# Side-chain chemistry at a minibinder's interface with a DUF4926 protein

A site that mixes greasy side chains with charged ones asks a binder to cover the first without stranding the second away from water. The target here, a bacterial DUF4926 domain-containing protein, posed that problem: its strands and loops displayed methionines and aromatic rings alongside acidic groups.

Target sequence: MTEAFHLHDPVALLTDMPARHFVSDQPLLLRRGQLGTIVMIYDDLNYEVEFADTQGRTYAMLPVAADNLMRLRDAPEEVAA

Starting minibinder, 80 residues: SISREARLEALRSRAEKAAREDPASREVLEILIAGVAAALRGDIDEGKRLLKEAQDHVARHGAIREVRRHLHLLKRALRQ

Predicted complex (target, then binder):
Amino acid sequence: MTEAFHLHDPVALLTDMPARHFVSDQPLLLRRGQLGTIVMIYDDLNYEVEFADTQGRTYAMLPVAADNLMRLRDAPEEVAA
Amino acid sequence: SISREARLEALRSRAEKAAREDPASREVLEILIAGVAAALRGDIDEGKRLLKEAQDHVARHGAIREVRRHLHLLKRALRQ
Repeated sequence: MTEAFHLHDPVALLTDMPARHFVSDQPLLLRRGQLGTIVMIYDDLNYEVEFADTQGRTYAMLPVAADNLMRLRDAPEEVAA
Repeated sequence: SISREARLEALRSRAEKAAREDPASREVLEILIAGVAAALRGDIDEGKRLLKEAQDHVARHGAIREVRRHLHLLKRALRQ
């Protein structure tokens, strides 16, 4: 089931993906479980995802298919009793 | 497939927000969007000219993170 994502959603990669460093262009491997942020929506299947270090510096940014992403949630949803 | 217009509208929307927060970046963001538009229509020479112009601007004035994102996207569009 494909999950819809919105701008600024925190996400995790569901697969390893080769990438190139945002500044140095050196090869990188992004791993399953890597944390990123939705920064652009191309369509309901394709998103631009940004990966930044703890100092807020982008080290990778690339298109990722929705099937390779999971939305991260840090608060429960309230339901009617 | 993603349309060229949808890609450019996404960039323009982000650039307008960034330019409201940092007006000094408006000029270079407009250059970068024009470069992406050129690259997407296949005008690679114009895209490269605009990339160089934007890089010169960044060298003189620095770049906020949104400008660096737009720069990255232009470079990627030109890589083919």

Every structure and binding effect below came from a predictive model's assessment of the interface, with nothing measured.

At the start, the binder's N-terminal loop and helix 1 lay against target V39, M40, Y42 and N46, while helix 4 met target F22, M61 and the acids D25, E48 and E50. Each variant was built on the incumbent, the best design so far, and compared with it. Changes carried forward only when a variant replaced the incumbent.

## I2G

Binder I2, which rested against target Y42 and N46, became glycine. The variant was predicted to bind more weakly. The model could not place it reliably, but removing the side chain probably cost nonpolar contact and loosened the loop.

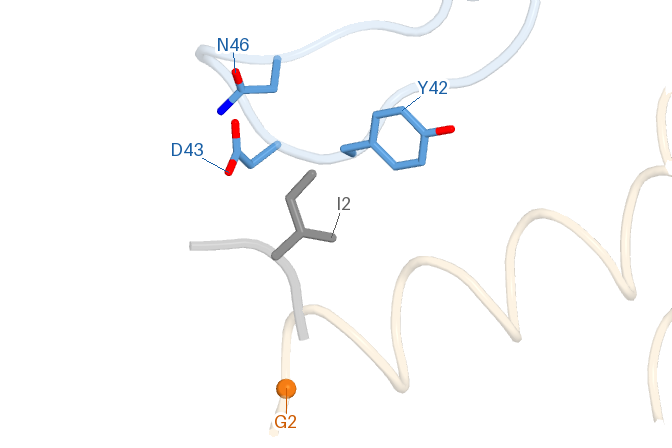
I2G overlaid on the incumbent's pose, with the old side chain gray, the new residue orange, and target Y42, D43 and N46 blue. Here and below, any dashes link polar atoms that lie close in one sampled model; only those that persist from model to model count as bonds in the text.

## S1K and R69F

Lysine replaced binder S1, which had no stable partner, and phenylalanine replaced R69, which formed a salt bridge with target E50 and lay against M61. Together they were predicted to weaken binding. No dependable pose emerged; the lost charge pair is a plausible cause, although neither change was tested alone.

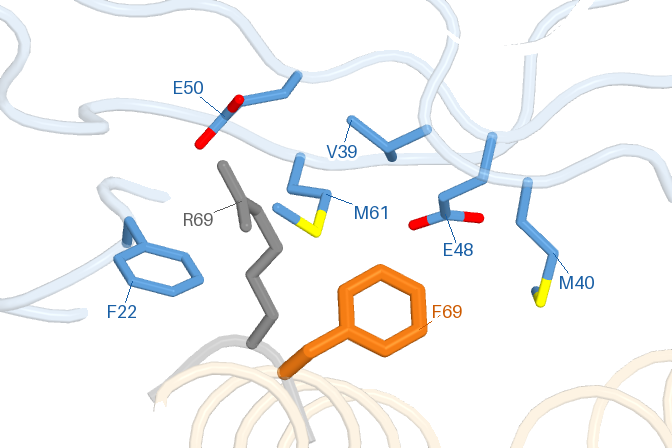
R69F among target V39, E50 and M61.

## R76P and R79G

Proline and glycine replaced two helix 4 arginines: R76, paired with target E48, and R79, paired with target D25 but near the target's positive R20. The changes were predicted to be neutral, and the incumbent stayed.

Neither new residue held a contact, and binder R65 and R68 lost target T58 and F22, respectively. However, binder I2 and R7 reached target P63, and R7 took over the bridge to E48. This may have compensated for two residues that usually suit helices poorly.

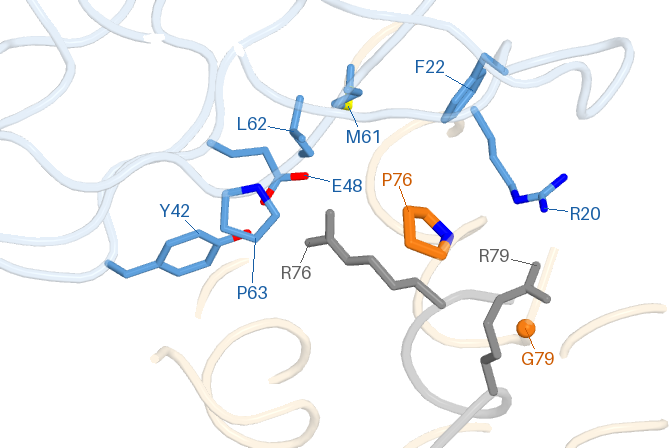
R76P and R79G with target R20, E48 and P63.

## R65N and R69N

Binder R65 and R69, both bridged to target E50, became asparagines. R65 had also hydrogen-bonded to target T58 and the G56 backbone, while R69 touched target M61. By the model, this variant was less likely to bind. Its placement was uncertain, but short, neutral amides presumably could not replace the charges around E50.

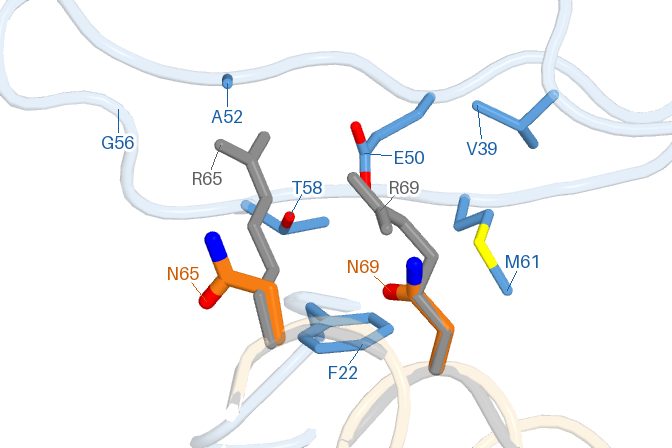
R65N and R69N superposed on the incumbent's pose near target E50, G56, T58 and M61.

## I2V and R7E

Valine replaced binder I2, which touched target Y42 and N46, and glutamate replaced R7, another neighbor of Y42. The pair was predicted to be deleterious. Without a trustworthy pose, either a smaller loop side chain or a new acid facing an acidic surface could explain it.

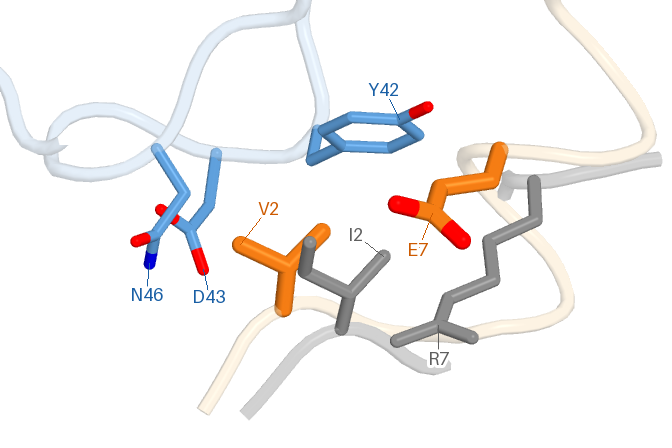
I2V and R7E in the incumbent's pose beside target Y42, D43 and N46.

## R79A

Alanine replaced binder R79, which bridged to target D25 close to R20. Weaker binding was predicted, and the complex was poorly defined. Losing the bridge cannot be a complete explanation, because glycine here had been tolerated alongside R76P.

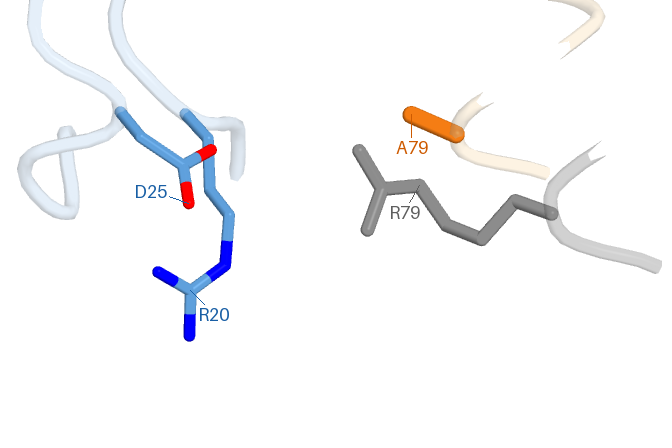
R79A near target R20 and D25.

## R68K and R76Y

Binder R68, lying against target F22, became lysine, and R76, the partner of target E48, became tyrosine. This variant was predicted to bind more weakly. Its contacts could not be assigned. Tyrosine cannot form a salt bridge, but neither could the earlier proline, so the cause remained open.

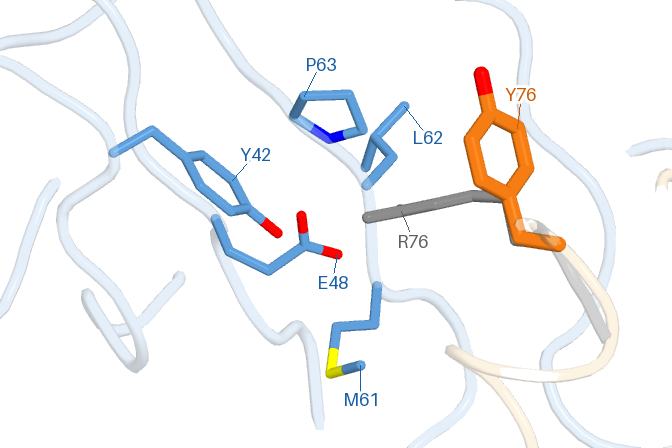
R76Y overlaid on the incumbent's pose with target E48, M61 and P63.

## I2L and L11F

Leucine replaced binder I2 beside target Y42 and N46, and phenylalanine replaced L11, which rested on target M40. The changes were predicted to weaken binding, and no reliable arrangement was found. Both preserved nonpolar character, suggesting that shape mattered at one position or both.

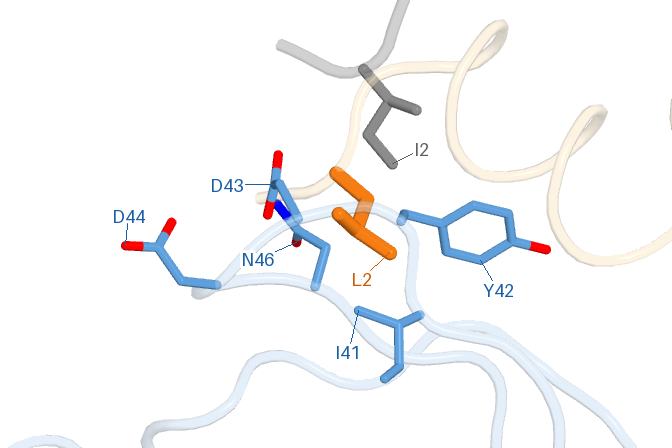
I2L set into the incumbent's pose near target Y42 and N46.

## R7M and R14E

On helix 1, methionine replaced R7, which touched target Y42. Glutamate replaced R14, which lay against target V39 and M40 and hydrogen-bonded to the V39 backbone. The variant was predicted to bind far more tightly and became the incumbent.

Binder M7 kept the contact with target Y42, E14 met target L7 and M40, and R69 gained target V39. Flexible, nonpolar methionine suits an aromatic face, and glutamate's methylene groups can lie against greasy neighbors. Better packing may explain the gain, but neither change could be credited separately.

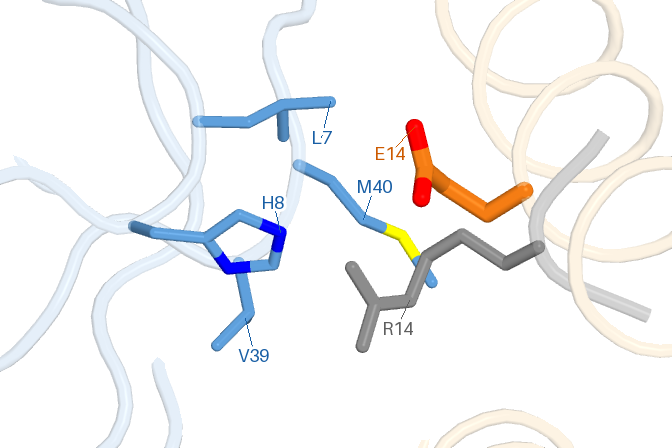
R14E beside target L7, V39 and M40.

## L11F and R79E

Binder L11, against target M40, became phenylalanine, and R79, paired with target D25, became glutamate. The combination was predicted to be strongly deleterious. F11 only grazed M40, and E79 found no lasting partner. The ring may have fitted poorly where leucine had sat, while the charge reversal removed an attraction to D25.

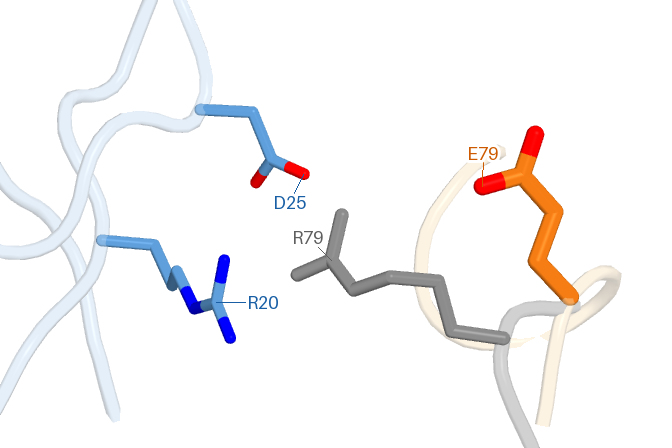
R79E with target R20 and D25.

## R69N and R79K

Asparagine replaced binder R69, which touched target V39 and M61 and bridged to E50; lysine replaced R79 opposite target D25. The model made this variant much less likely to bind and gave it no settled pose. Since lysine retains a positive charge, R69N was the more drastic change chemically, though its share was not isolated.

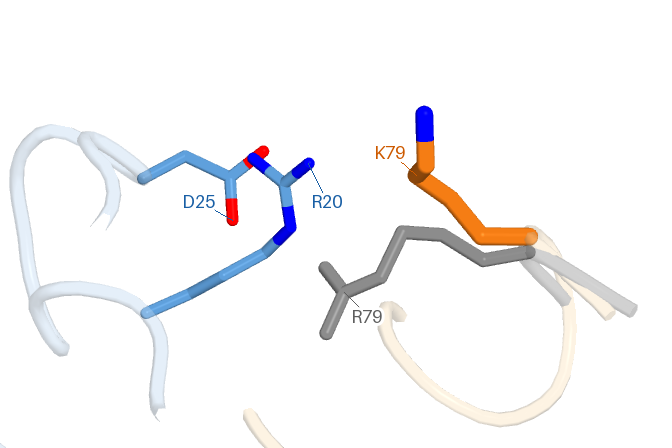
R79K superposed on the incumbent's pose near target R20 and D25.

## R69V and L73I

Binder R69, spanning target V39, E50 and M61, became valine, while L73, against target M40 and M61, became isoleucine. Predicted binding was about the same, so neither was kept.

V69 retained only target M61, I73 touched target M40 and E48, and binder A10 gained M40. Nonpolar packing may have offset the missing salt bridge.

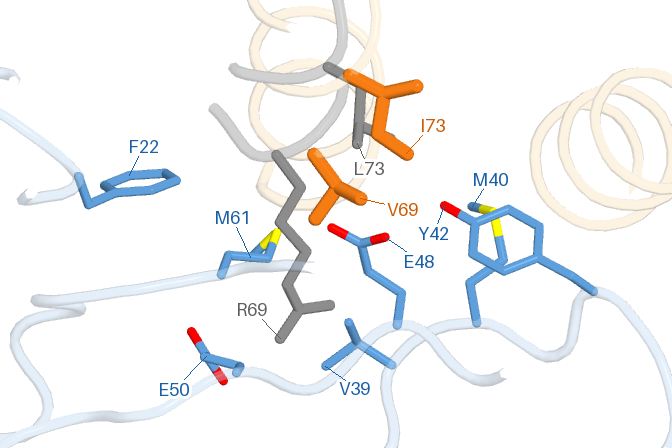
R69V and L73I among target M40, E48, E50 and M61.

## A6G and E14D

Glycine replaced binder A6, which brushed target Y42, and aspartate replaced E14, which lay on target L7 and M40. Much weaker binding was predicted, with the geometry unresolved. Both replacements favor helices less than the originals, so helix 1 may have suffered; aspartate also has less reach.

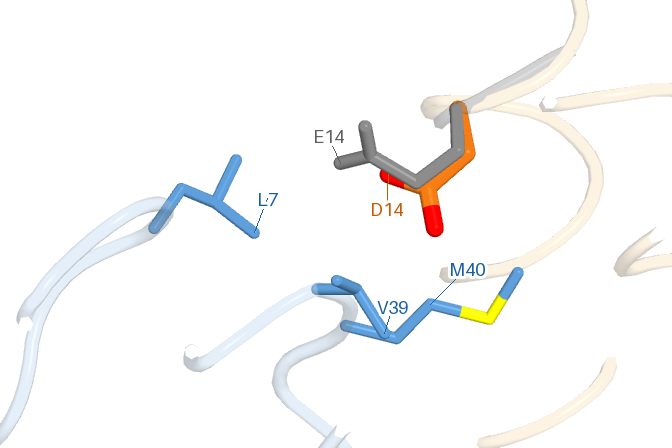
E14D in the incumbent's pose with target L7, V39 and M40.

## A10M and R68Y

Binder A10, against target Y42, became methionine, and R68, in glancing contact with target F22, became tyrosine. These changes were predicted to weaken binding greatly. Crowding where the small alanine had sat is possible, but there was no credible pose to check.

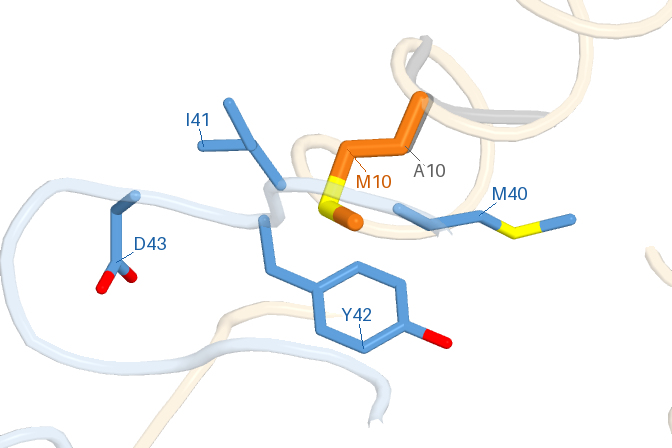
A10M overlaid on the incumbent's pose beside target M40 and Y42.

## E9R and R68E

Two binder charges were reversed: E9, which had no consistent contact, became arginine, and R68, which skimmed target F22, became glutamate. The pair was predicted to be strongly beneficial and passed into the new incumbent.

R9 hydrogen-bonded to the backbone of target Y42, while E68 still only skimmed F22. The new bond may have helped, as might placing an acid among the arginines of helix 4, but the effects were not separated.

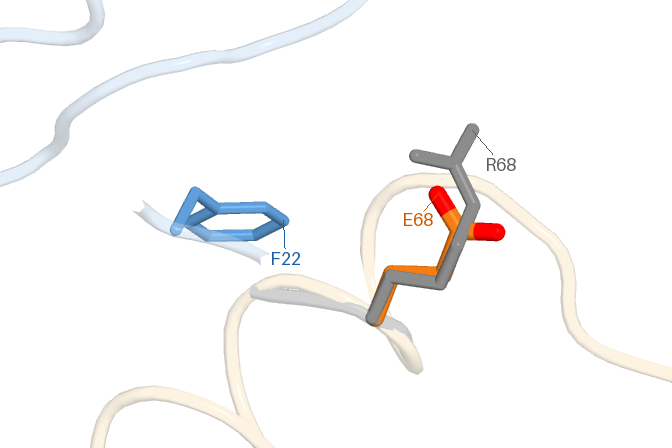
R68E next to target F22.

## A6E and R69I

Glutamate replaced binder A6, at the fringe of target Y42, and isoleucine replaced R69, the neighbor of target V39, E50 and M61. The variant was predicted to bind far more weakly.

E6 pressed against the like-charged target D43, and I69 kept only M61. Binder A10 gained target M40, but binder M7 lost Y42 and L73 lost M61. Repulsion and the missing bridge probably combined to disturb the interface.

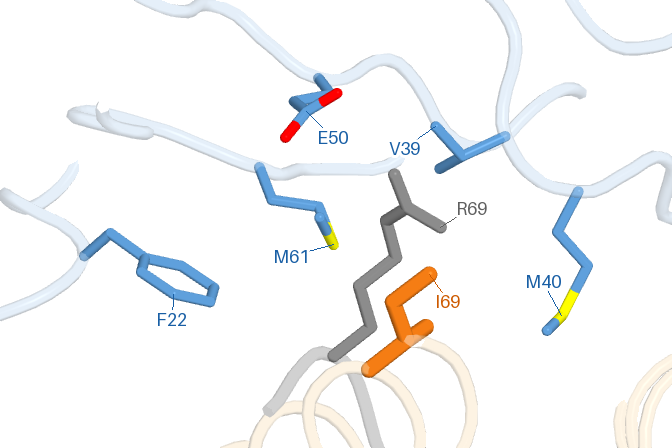
R69I among target V39, E50 and M61.

## I2K and E14M

Binder I2, now nestled against target Y42, N46 and P63, became lysine, and E14, on target L7 and M40, became methionine. By the model, binding was much less likely. K2 held no contact, and M14 kept only target L7. Lysine's charge plausibly suited the isoleucine's niche poorly, though losing M40 may also have contributed.

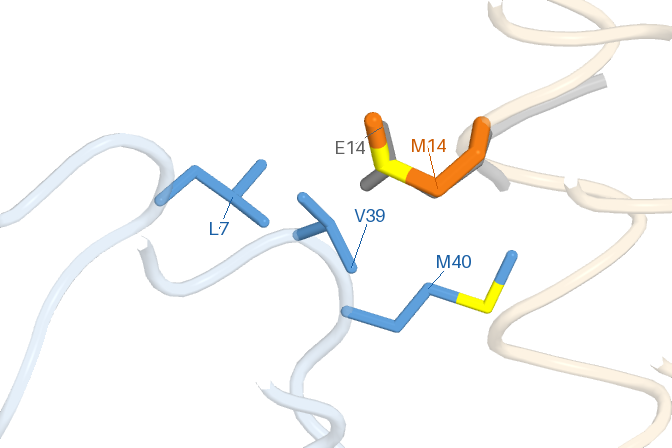
E14M with target L7, V39 and M40.

## L73I

Binder L73, touching target M40 and M61, became isoleucine, this time alone. The change was predicted to strengthen binding, and the variant became the incumbent.

I73 touched the same methionines, so the contacts did not explain the gain; branching nearer the backbone may have improved the fit. In hindsight, L73I might have masked a cost of R69V, although that variant had a different background.

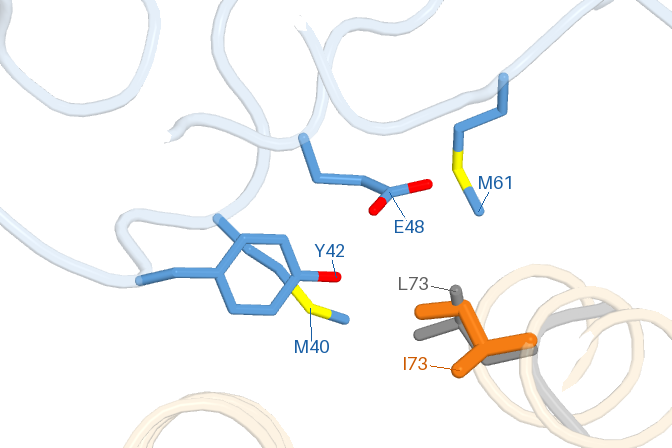
L73I beside target M40 and M61.

## E14Q

Glutamine replaced binder E14, which rested against target L7 and M40. The change was predicted to be neutral and was not kept. Q14 made the same contacts, suggesting that size and shape mattered more here than negative charge.

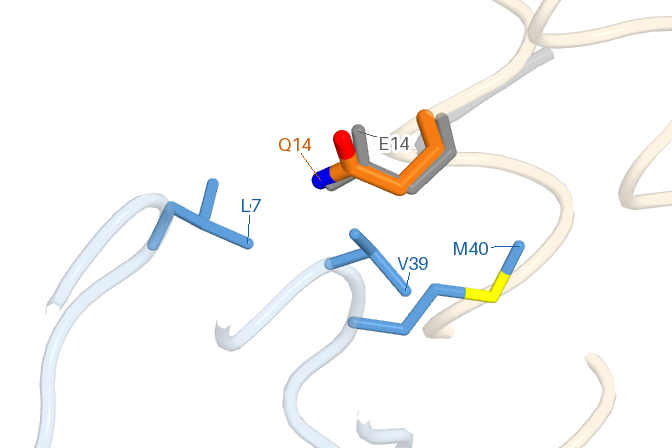
E14Q near target L7, V39 and M40.

## The best design and what the target favors

The best design carried R7M, E9R, R14E, R68E and L73I. It was predicted to bind far more tightly than the start, with a confidently modelled interface.

Final sequence: SISREAMLRALRSEAEKAAREDPASREVLEILIAGVAAALRGDIDEGKRLLKEAQDHVARHGAIREVERHLHILKRALRQ

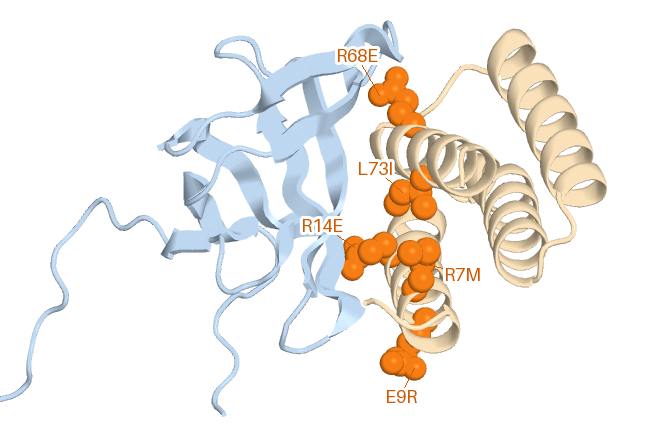
The final complex, with the target pale blue, the binder pale orange and side chains that differ from the start as orange spheres.

The predictions favored closely fitted nonpolar side chains over the target's methionines and rings. On the binder, that meant isoleucine at 2 against target Y42, N46 and P63, methionine at 7 and alanine at 10 against Y42, leucine at 11 against M40, and isoleucine at 73 against M40 and M61. Position 14 accepted glutamate or glutamine beside target L7 and M40. Binder H72, never varied, lay against target F22 and M61 and hydrogen-bonded to the M61 backbone.

Around this packing, the favored design matched target acids with arginines: binder R65 and R69 with E50, R76 with E48, and R79 with D25. Some of these bridges could be given up, but only in variants that gained contacts elsewhere. Binder R9 and E68 were favored as a pair, although R9's hydrogen bond was not among the final contacts.

The predictions argued against glycine at binder position 2 and alanine alone at 79. Less certainly, because these changes came in pairs, they also disfavored other replacements for I2, extra bulk at 10 or 11, aspartate at 14, asparagines facing target E50, and an acid beside target D43 or D25.